The target is a bacterial muconolactone isomerase domain-containing protein.

Target sequence: MHFMVINRTRPDLTAAQYQELGKLAEAFYTAPPAGIRLHSDWAAADGSGTYAILEAESLDLLEQVQTPFRPFVAMENIQVRPLSGWRK

Starting antibody Fv, with heavy (HC) and light (LC) chains each numbered sequentially: VH: QVQLVQSGAEVKKPGSSVKVSCKASGYTSTNLIISWVRQAPGQGLEYLGIIDTAEDKINYNEKFKGRVTITADKSTSTAYMELSSLRSEDTAVYYCARGFHFDPFLPTLLAVWGQGTMVTVSS VL: DVVMTQSPLSLPVTLGQPASISCRSSQSLLDSNGNTNLYWFQQRPGQSPRRLIYKVSNQSSGVPDRFSGSGSGTDFTLKISRVEAEDVGVYYCMQGLELSLTFGQGTKLEIK

A model of the two together, with the target as the first chain:
């Protein structure tokens, strides 16, 4: 299953909370969980959030992976499918 | 799961060129931040250059700017470093190392390192 | 050119004792976003370097809690609270300001 994940860091995080978020993010990117495949990620140019395209074996697995982040990041999952260029 | 796999060892003659590849696997993002660092036998780490395909930036160590060329192919998640006009002093292990843009304001550098590529320059 | 100077260059230490490595930059490593671009690496004998610390004090994934970084401006420190046998190797500081990377000379940590 393919998802667009929209991430927005919660306002007013302390320095310690930002450090914990940084550790969680680095662990995800350096050793992604089994059943998750990150295809691309983007930062909003204004710093308002990030956007990721990933594959997950199930929505339940994706939500499991996201749980440690939710104290720091508001996350929205939109199920998507790849386009093949201009529609043929 | 994320790893960098470099091309194999090379033996080169003075005056020739070498091109080392660095393929990222286990993370399929098309954006690459790849640094190239070398280490001569018994010596410290020496920076060659960096490519950031997300920001369309390349920076070279001025010592090597005329001899080093760094490129990337985002479609294969592979970076390349070519060093021309080789000398015996260029004998070293050449490493690639990858950074990430996981924080909107805080790219991090050299998080994951390749296994190294031994380049021997001898006549 | 930013020069990175490490001290000491050779560090014999007793197992279980603390160790401290200093790194000084020739200029401030603070960027316009308020981040200080100082990194620490470990190279065990015969291995590729491994990042320990990024942005002064943030531990990389999988790095034991006994490794900590501190400092500001131009003066930085890597501490190992209790040295273990696996900590033998060479430690490098690095600055990453404006993608113009510079390494320190390295500090060789040995068990005495």

All structures and effects on binding described here are computed, not measured.

## Round 1

What happens with LC Y54A in the framework and LC S60R in CDR-L2? Predicted affinity is lower, so the start remains the running best. The tyrosine lay against target E26, which the serine only grazed. Losing the ring may remove support, but the variant cannot be placed reliably enough to tell.

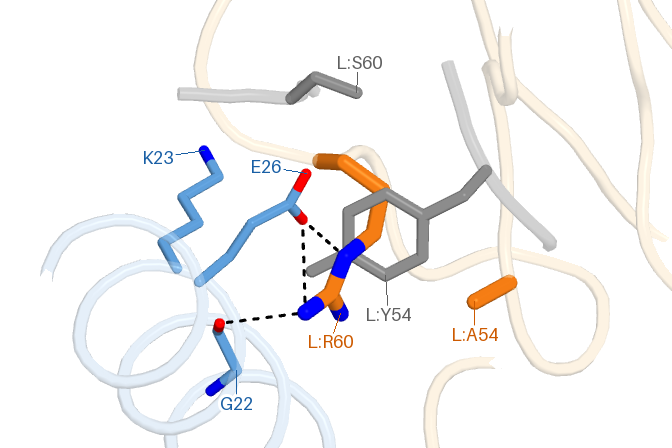
LC Y54A and S60R near target G22, K23 and E26, with old side chains gray, new ones orange and target residues blue. Throughout, dashed lines are the polar contacts of just the one model drawn; the discussion ignores those that don't recur across predictions.

## Round 2

How do HC F102W and D103F fare in CDR-H3? They bring a predicted gain and become the running best. Tryptophan keeps the contacts with target A25 and Y29, trading E26 for G22. The aspartate had no lasting partner, whereas HC F103 meets target L21, G49 and T50. Added nonpolar contact plausibly helps, though neither mutation is tested alone.

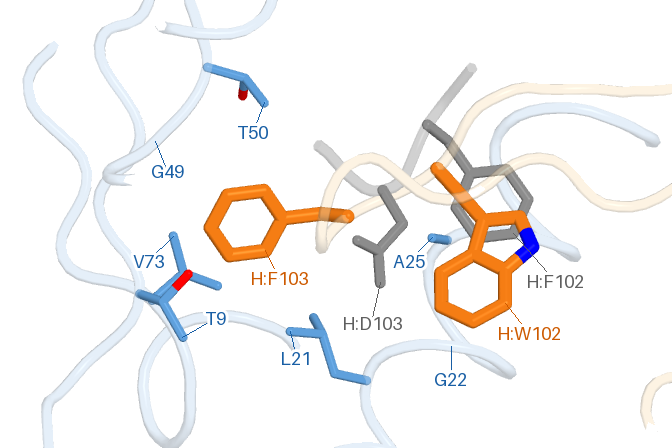
HC F102W and D103F with target L21, G22, A25, G49 and T50.

## Round 3

What about HC F100E and H101N in the same loop? The predicted loss is large, and both are dropped. HC F100 rested on Y29 and T30 of the target helix, while HC H101 only brushed Y29. No dependable pose emerges, but the old contacts make F100E the likelier cause.

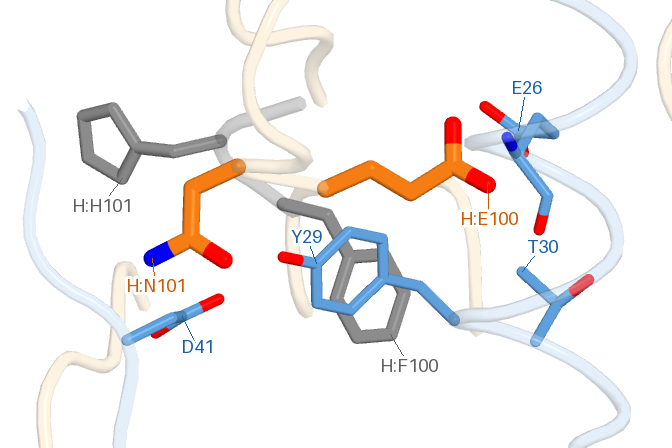
HC F100E and H101N, laid onto the earlier pose, with target Y29 and T30.

## Round 4

Do HC P104V and LC S61G change the picture? They are expected to hurt and are discarded. The proline sat against target Y18, while valine merely skims target T9. Glycine gives up the serine's faint helix contacts. Although HC W102 and F103 gain packing, the backbone hydrogen bond between HC V2 and target T30 disappears. Proline's rigidity may help position CDR-H3.

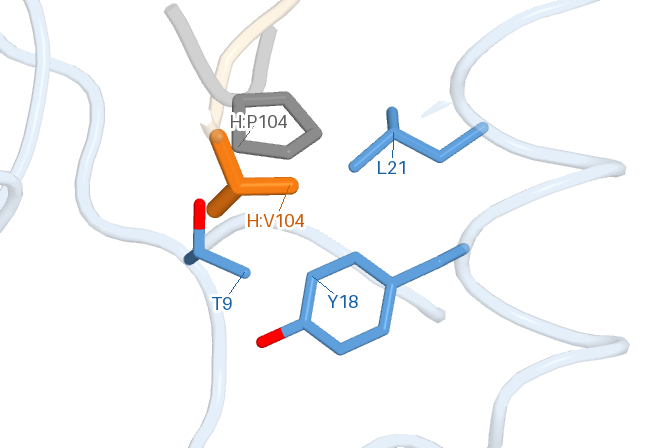
HC P104V with target T9, Y18 and L21.

## Round 5

What follows from HC T28E in CDR-H1 and LC N58S in CDR-L2? The pair is predicted to be neutral and is not kept. Threonine's hydrogen bond to the target L38 backbone gives way to glancing contacts with L38 and H39, and LC position 58 stops grazing target Q19. Neither old interaction seems essential here.

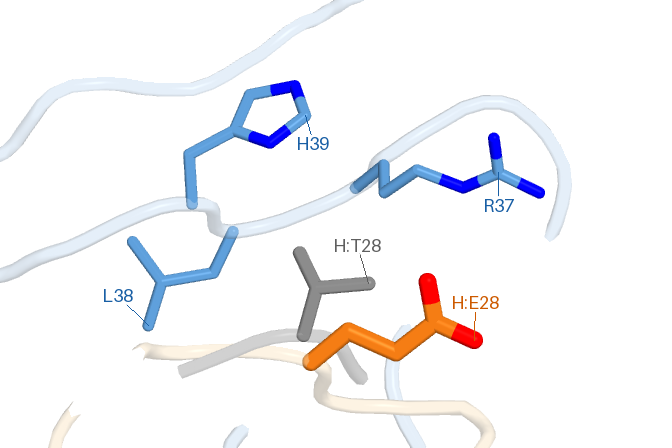
HC T28E beside target R37, L38 and H39.

## Round 6

What does HC F100E do alone? It is predicted to be strongly deleterious, leaving the running best unchanged. Again there is no reliable pose, so this mutation suffices for a loss like round 3's. A carboxylate, costly to strip of water, is probably a poor substitute for a ring lying on target Y29 and T30.

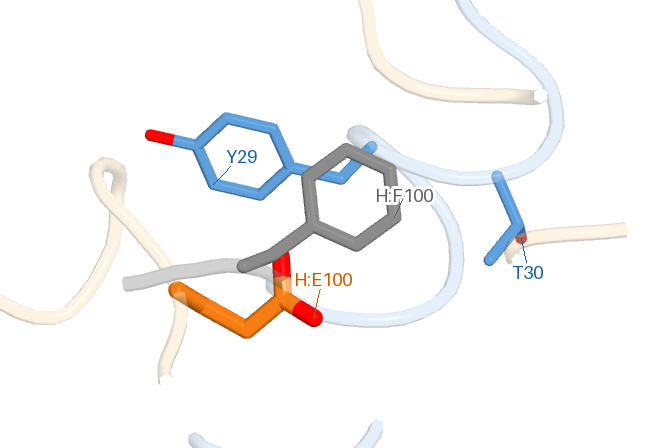
HC F100E with target Y29 and T30.

## Round 7

Where do HC F105L and A111L in CDR-H3 lead? Predicted affinity is about the same, and neither is retained. Position 105 lacks a steady partner before and after. HC L111 reaches target E26 and T30, but HC F100 loses its contact with T30, so the changes may cancel.

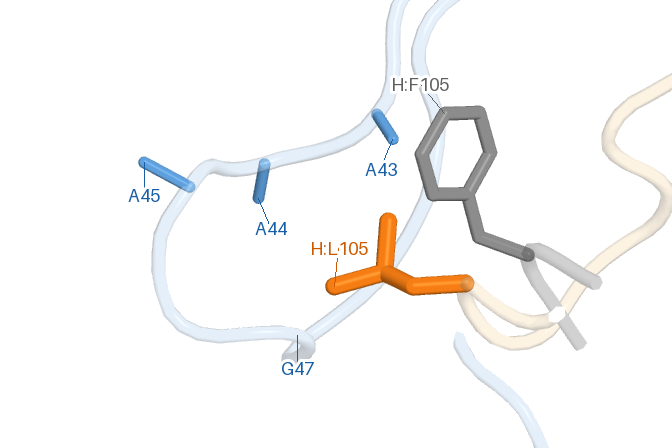
HC F105L near target A43, A44, A45 and G47.

## Round 8

How does CDR-H1 take HC Y27V and T28R? The predicted effect is neutral, so the running best stands. Valine keeps the tyrosine's contact with target L38 but loses P32 and R37. Arginine bonds to target L38 backbone to backbone, which needs no particular side chain. A new hydrogen bond from HC T108 to target E26 may offset the lost packing.

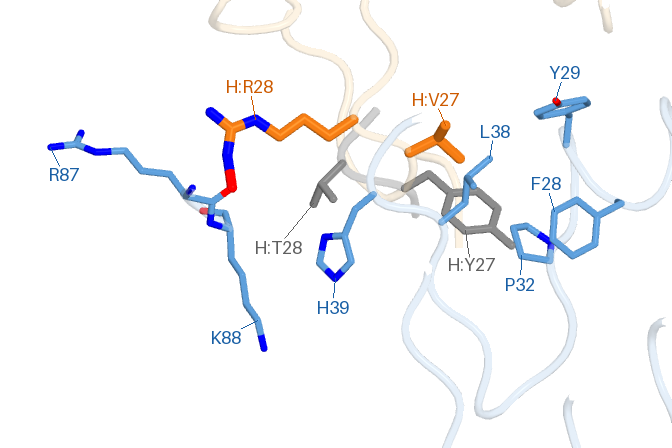
HC Y27V and T28R with target Y29, P32, L38 and H39.

## Round 9

What if HC N31S accompanies HC F105L? The model predicts no real change, and the pair is set aside. Serine loses a faint contact with target D41, while leucine just reaches target Y18 and G22. Such marginal contacts appear to count for little.

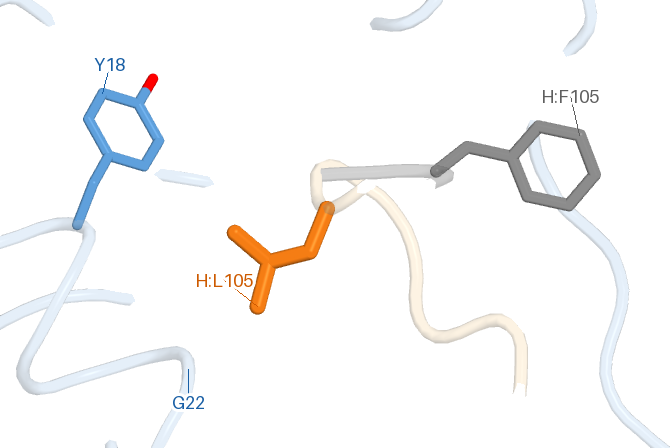
HC F105L near target Y18 and G22, with the old binder laid onto the new pose.

## Round 10

What comes of HC F103T and A111N? The variant is less likely to bind, by the model, and is dropped. Its pose is uncertain. Threonine probably cannot cover target L21, G49 and T50 as the ring did, though a polar asparagine where alanine grazed target E26 could also contribute.

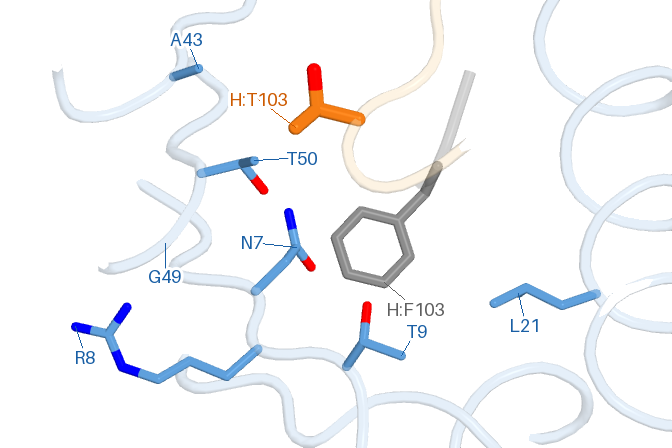
HC F103T with target L21, G49 and T50.

## Round 11

How do HC W102L and L106Y compare with the running best? They are predicted to be beneficial and are carried forward. Leucine holds target A25 and Y29 and exchanges G22 for E26, suggesting that this helix face does not require an aromatic ring. HC Y106 lightly meets target G22, where its predecessor had no regular contact. Either mutation could supply the gain.

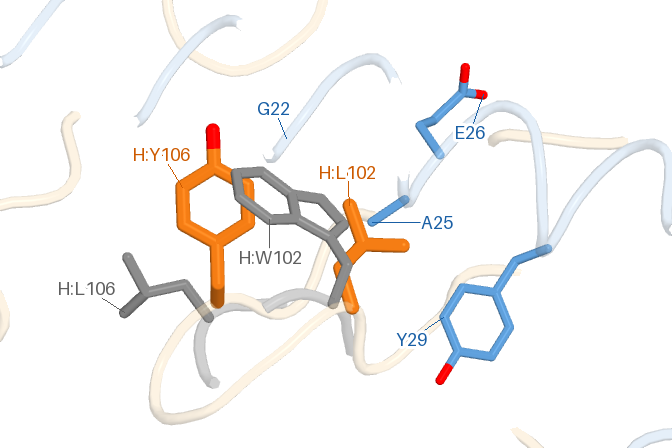
HC W102L and L106Y with target G22, A25, E26 and Y29.

## Round 12

And HC L102V by itself? This is a predicted loss, so leucine stays. Valine still meets target A25 and E26 but not Y29. HC F103 also loses target L21, and HC P104 loses target G47 and G49. Phenylalanine, tryptophan and leucine all reached Y29, so valine may simply be too short to seat the loop.

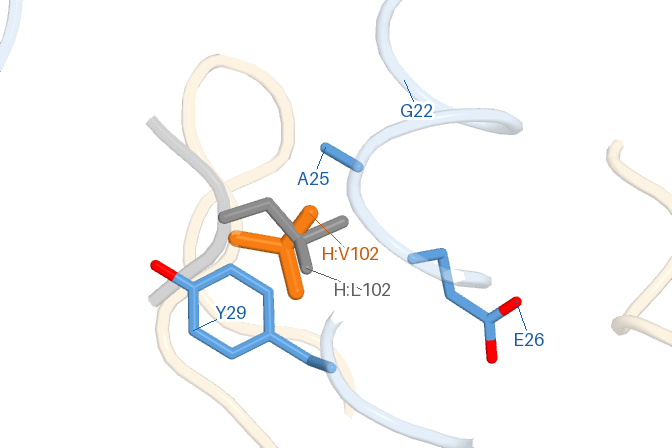
HC L102V with target A25, E26 and Y29.

## Round 13

What is the effect of HC F100L with F105Y? Predicted affinity is lower, and neither is adopted. Leucine keeps target Y29 but loses T30. Tyrosine swaps packing against target G47 for a hydrogen bond to the A45 backbone, while HC Y27 and P104 shed contacts. The new bond apparently fails to repay the lost packing.

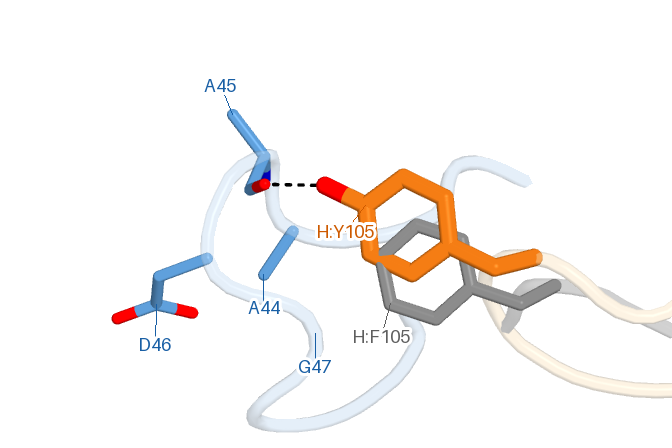
HC F105Y beside target A44, A45, D46 and G47.

## Round 14

What does LC Y54Q do? It is expected to help and joins the running best. Tyrosine lay against target E26 and bonded to the G22 backbone, whereas glutamine hydrogen-bonds to E26 itself. HC L102 and F103 gain helix contacts, and HC Y106 bonds to target Q19. An amide can donate a hydrogen bond to the carboxylate, which plausibly suits this site and is something round 1's alanine could not offer.

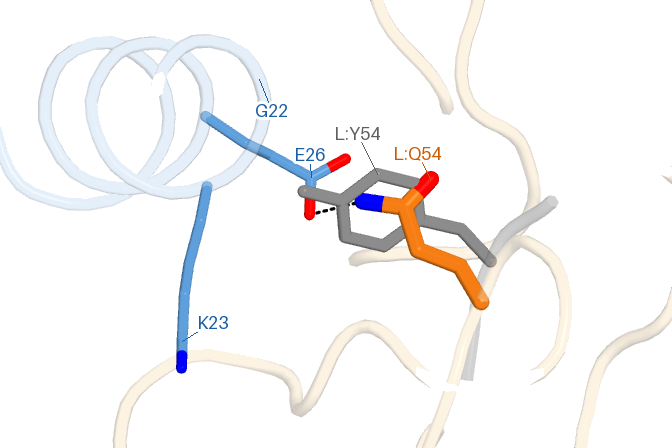
LC Y54Q with target G22, K23 and E26.

## Round 15

How about HC T108S with A111V? Predicted affinity is higher, and both are kept. Serine preserves the hydrogen bond to target E26 without threonine's packing, while valine settles against target E26 and T30, which alanine hardly reached. HC Y106 loses packing with target Q19. The redistributed bulk may fit better around E26, but the credit cannot be divided.

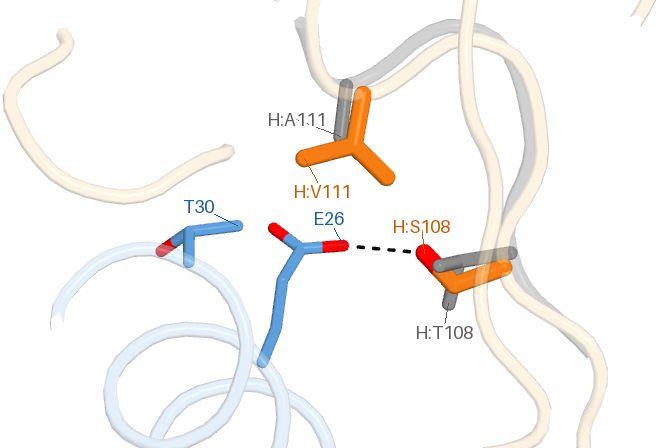
HC T108S and A111V with target E26 and T30.

## Round 16

Where do HC Y27A and P107I leave the design? They are predicted to be neutral and are not carried forward. Alanine gives up the ring's packing on target P32 and L38, and position 107 still has no steady partner. HC T28 gains a hydrogen bond to the target Y29 backbone, perhaps balancing contacts lost at target Y18, Q19 and T30.

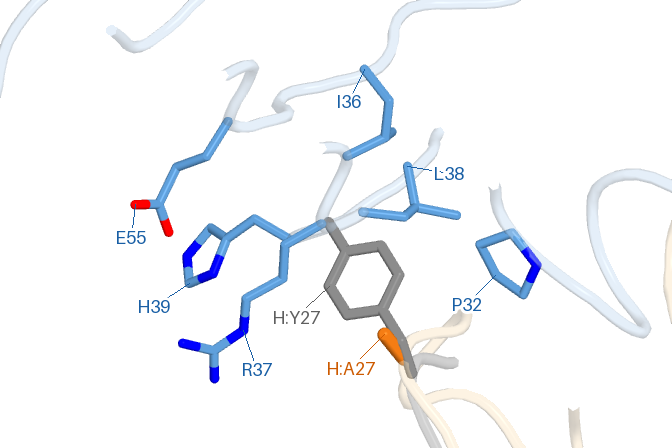
HC Y27A near target P32, I36 and L38.

## Round 17

What results from HC S108I? A large predicted loss, so serine remains. Isoleucine presses against target E26 but cannot replace the hydroxyl's hydrogen bond. HC V111 also loses E26, and HC V2 its backbone bond to target T30. Serine and threonine could both bond to the carboxylate, whereas a bulky hydrocarbon probably crowds it and shields it from water.

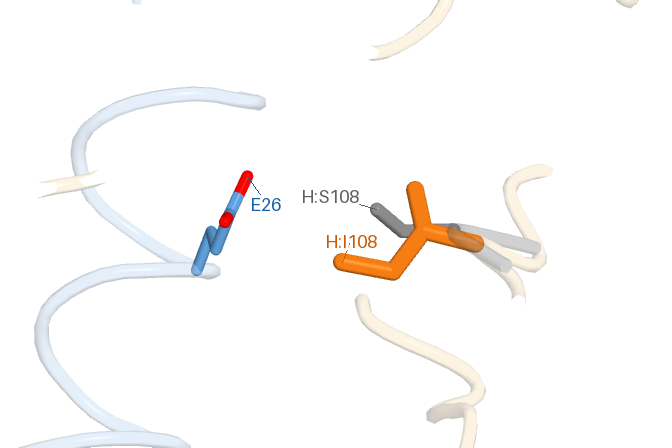
HC S108I beside target E26.

## Round 18

What if HC Y27A is paired with HC F105G? This gives a predicted gain and a new running best. The rings lay on target P32 and L38, and on G47, respectively, and neither replacement makes lasting contact. HC T28 now meets target P32 and bonds to the Y29 backbone, while several CDR-H3 contacts fade. Round 16 gained that bond too, so contacts alone do not explain the result. Glycine may let the loop relax.

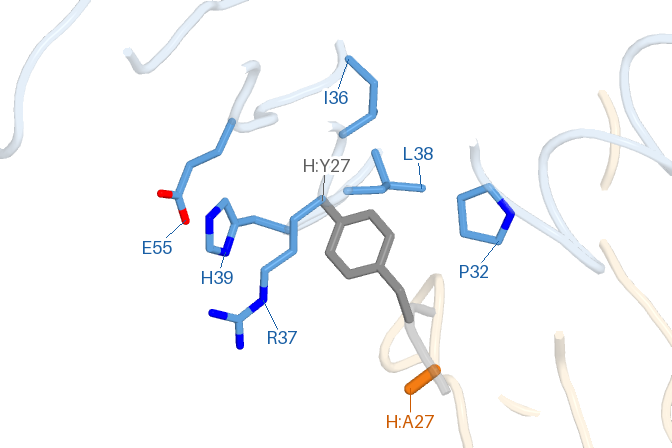
HC Y27A with target P32, I36, R37 and L38.

## What the target wants

The round 18 design is the overall best, with far higher predicted affinity than the start and a confidently modelled interface. It carries HC Y27A, F102L, D103F, F105G, L106Y, T108S and A111V, plus LC Y54Q.

Final sequence: VH: QVQLVQSGAEVKKPGSSVKVSCKASGATSTNLIISWVRQAPGQGLEYLGIIDTAEDKINYNEKFKGRVTITADKSTSTAYMELSSLRSEDTAVYYCARGFHLFPGYPSLLVVWGQGTMVTVSS VL: DVVMTQSPLSLPVTLGQPASISCRSSQSLLDSNGNTNLYWFQQRPGQSPRRLIQKVSNQSSGVPDRFSGSGSGTDFTLKISRVEAEDVGVYYCMQGLELSLTFGQGTKLEIK

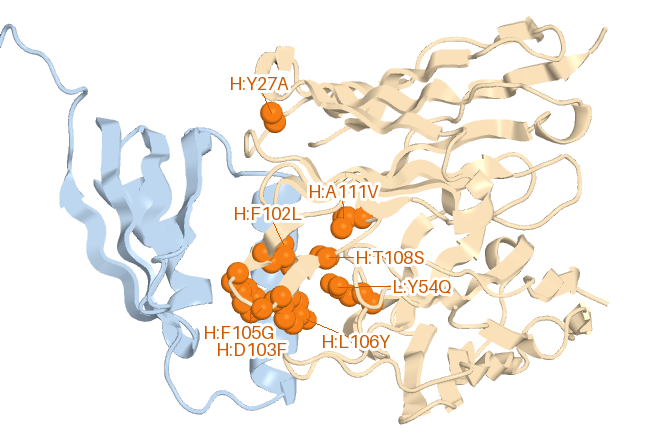
The final complex, with the target pale blue, the binder pale orange and side chains that differ from the start as orange spheres.

The predictions favor nonpolar CDR-H3 side chains along the target helix: phenylalanine at HC 100 against target Y29 and T30, leucine's reach at HC 102 from target G22 to Y29, and a ring at HC 103 beside target L21. Proline at HC 104 and valine at HC 111 also appear suitable, though they, like HC 103, are tested only in paired mutations.

Around target E26, they favor polar partners: a salt bridge from LC R51, a small hydroxyl at HC 108, and glutamine at LC 54, although its hydrogen bond is not evident in the final model. At the edges, HC V2 and T28 bond to the target backbone, and LC S57 and N58 to target Q19. Rings at HC 27 and 105 appear dispensable.

The predictions disfavor a negative charge at HC 100, a side chain too short to reach target Y29 at HC 102, and nonpolar bulk in place of the hydroxyl at HC 108.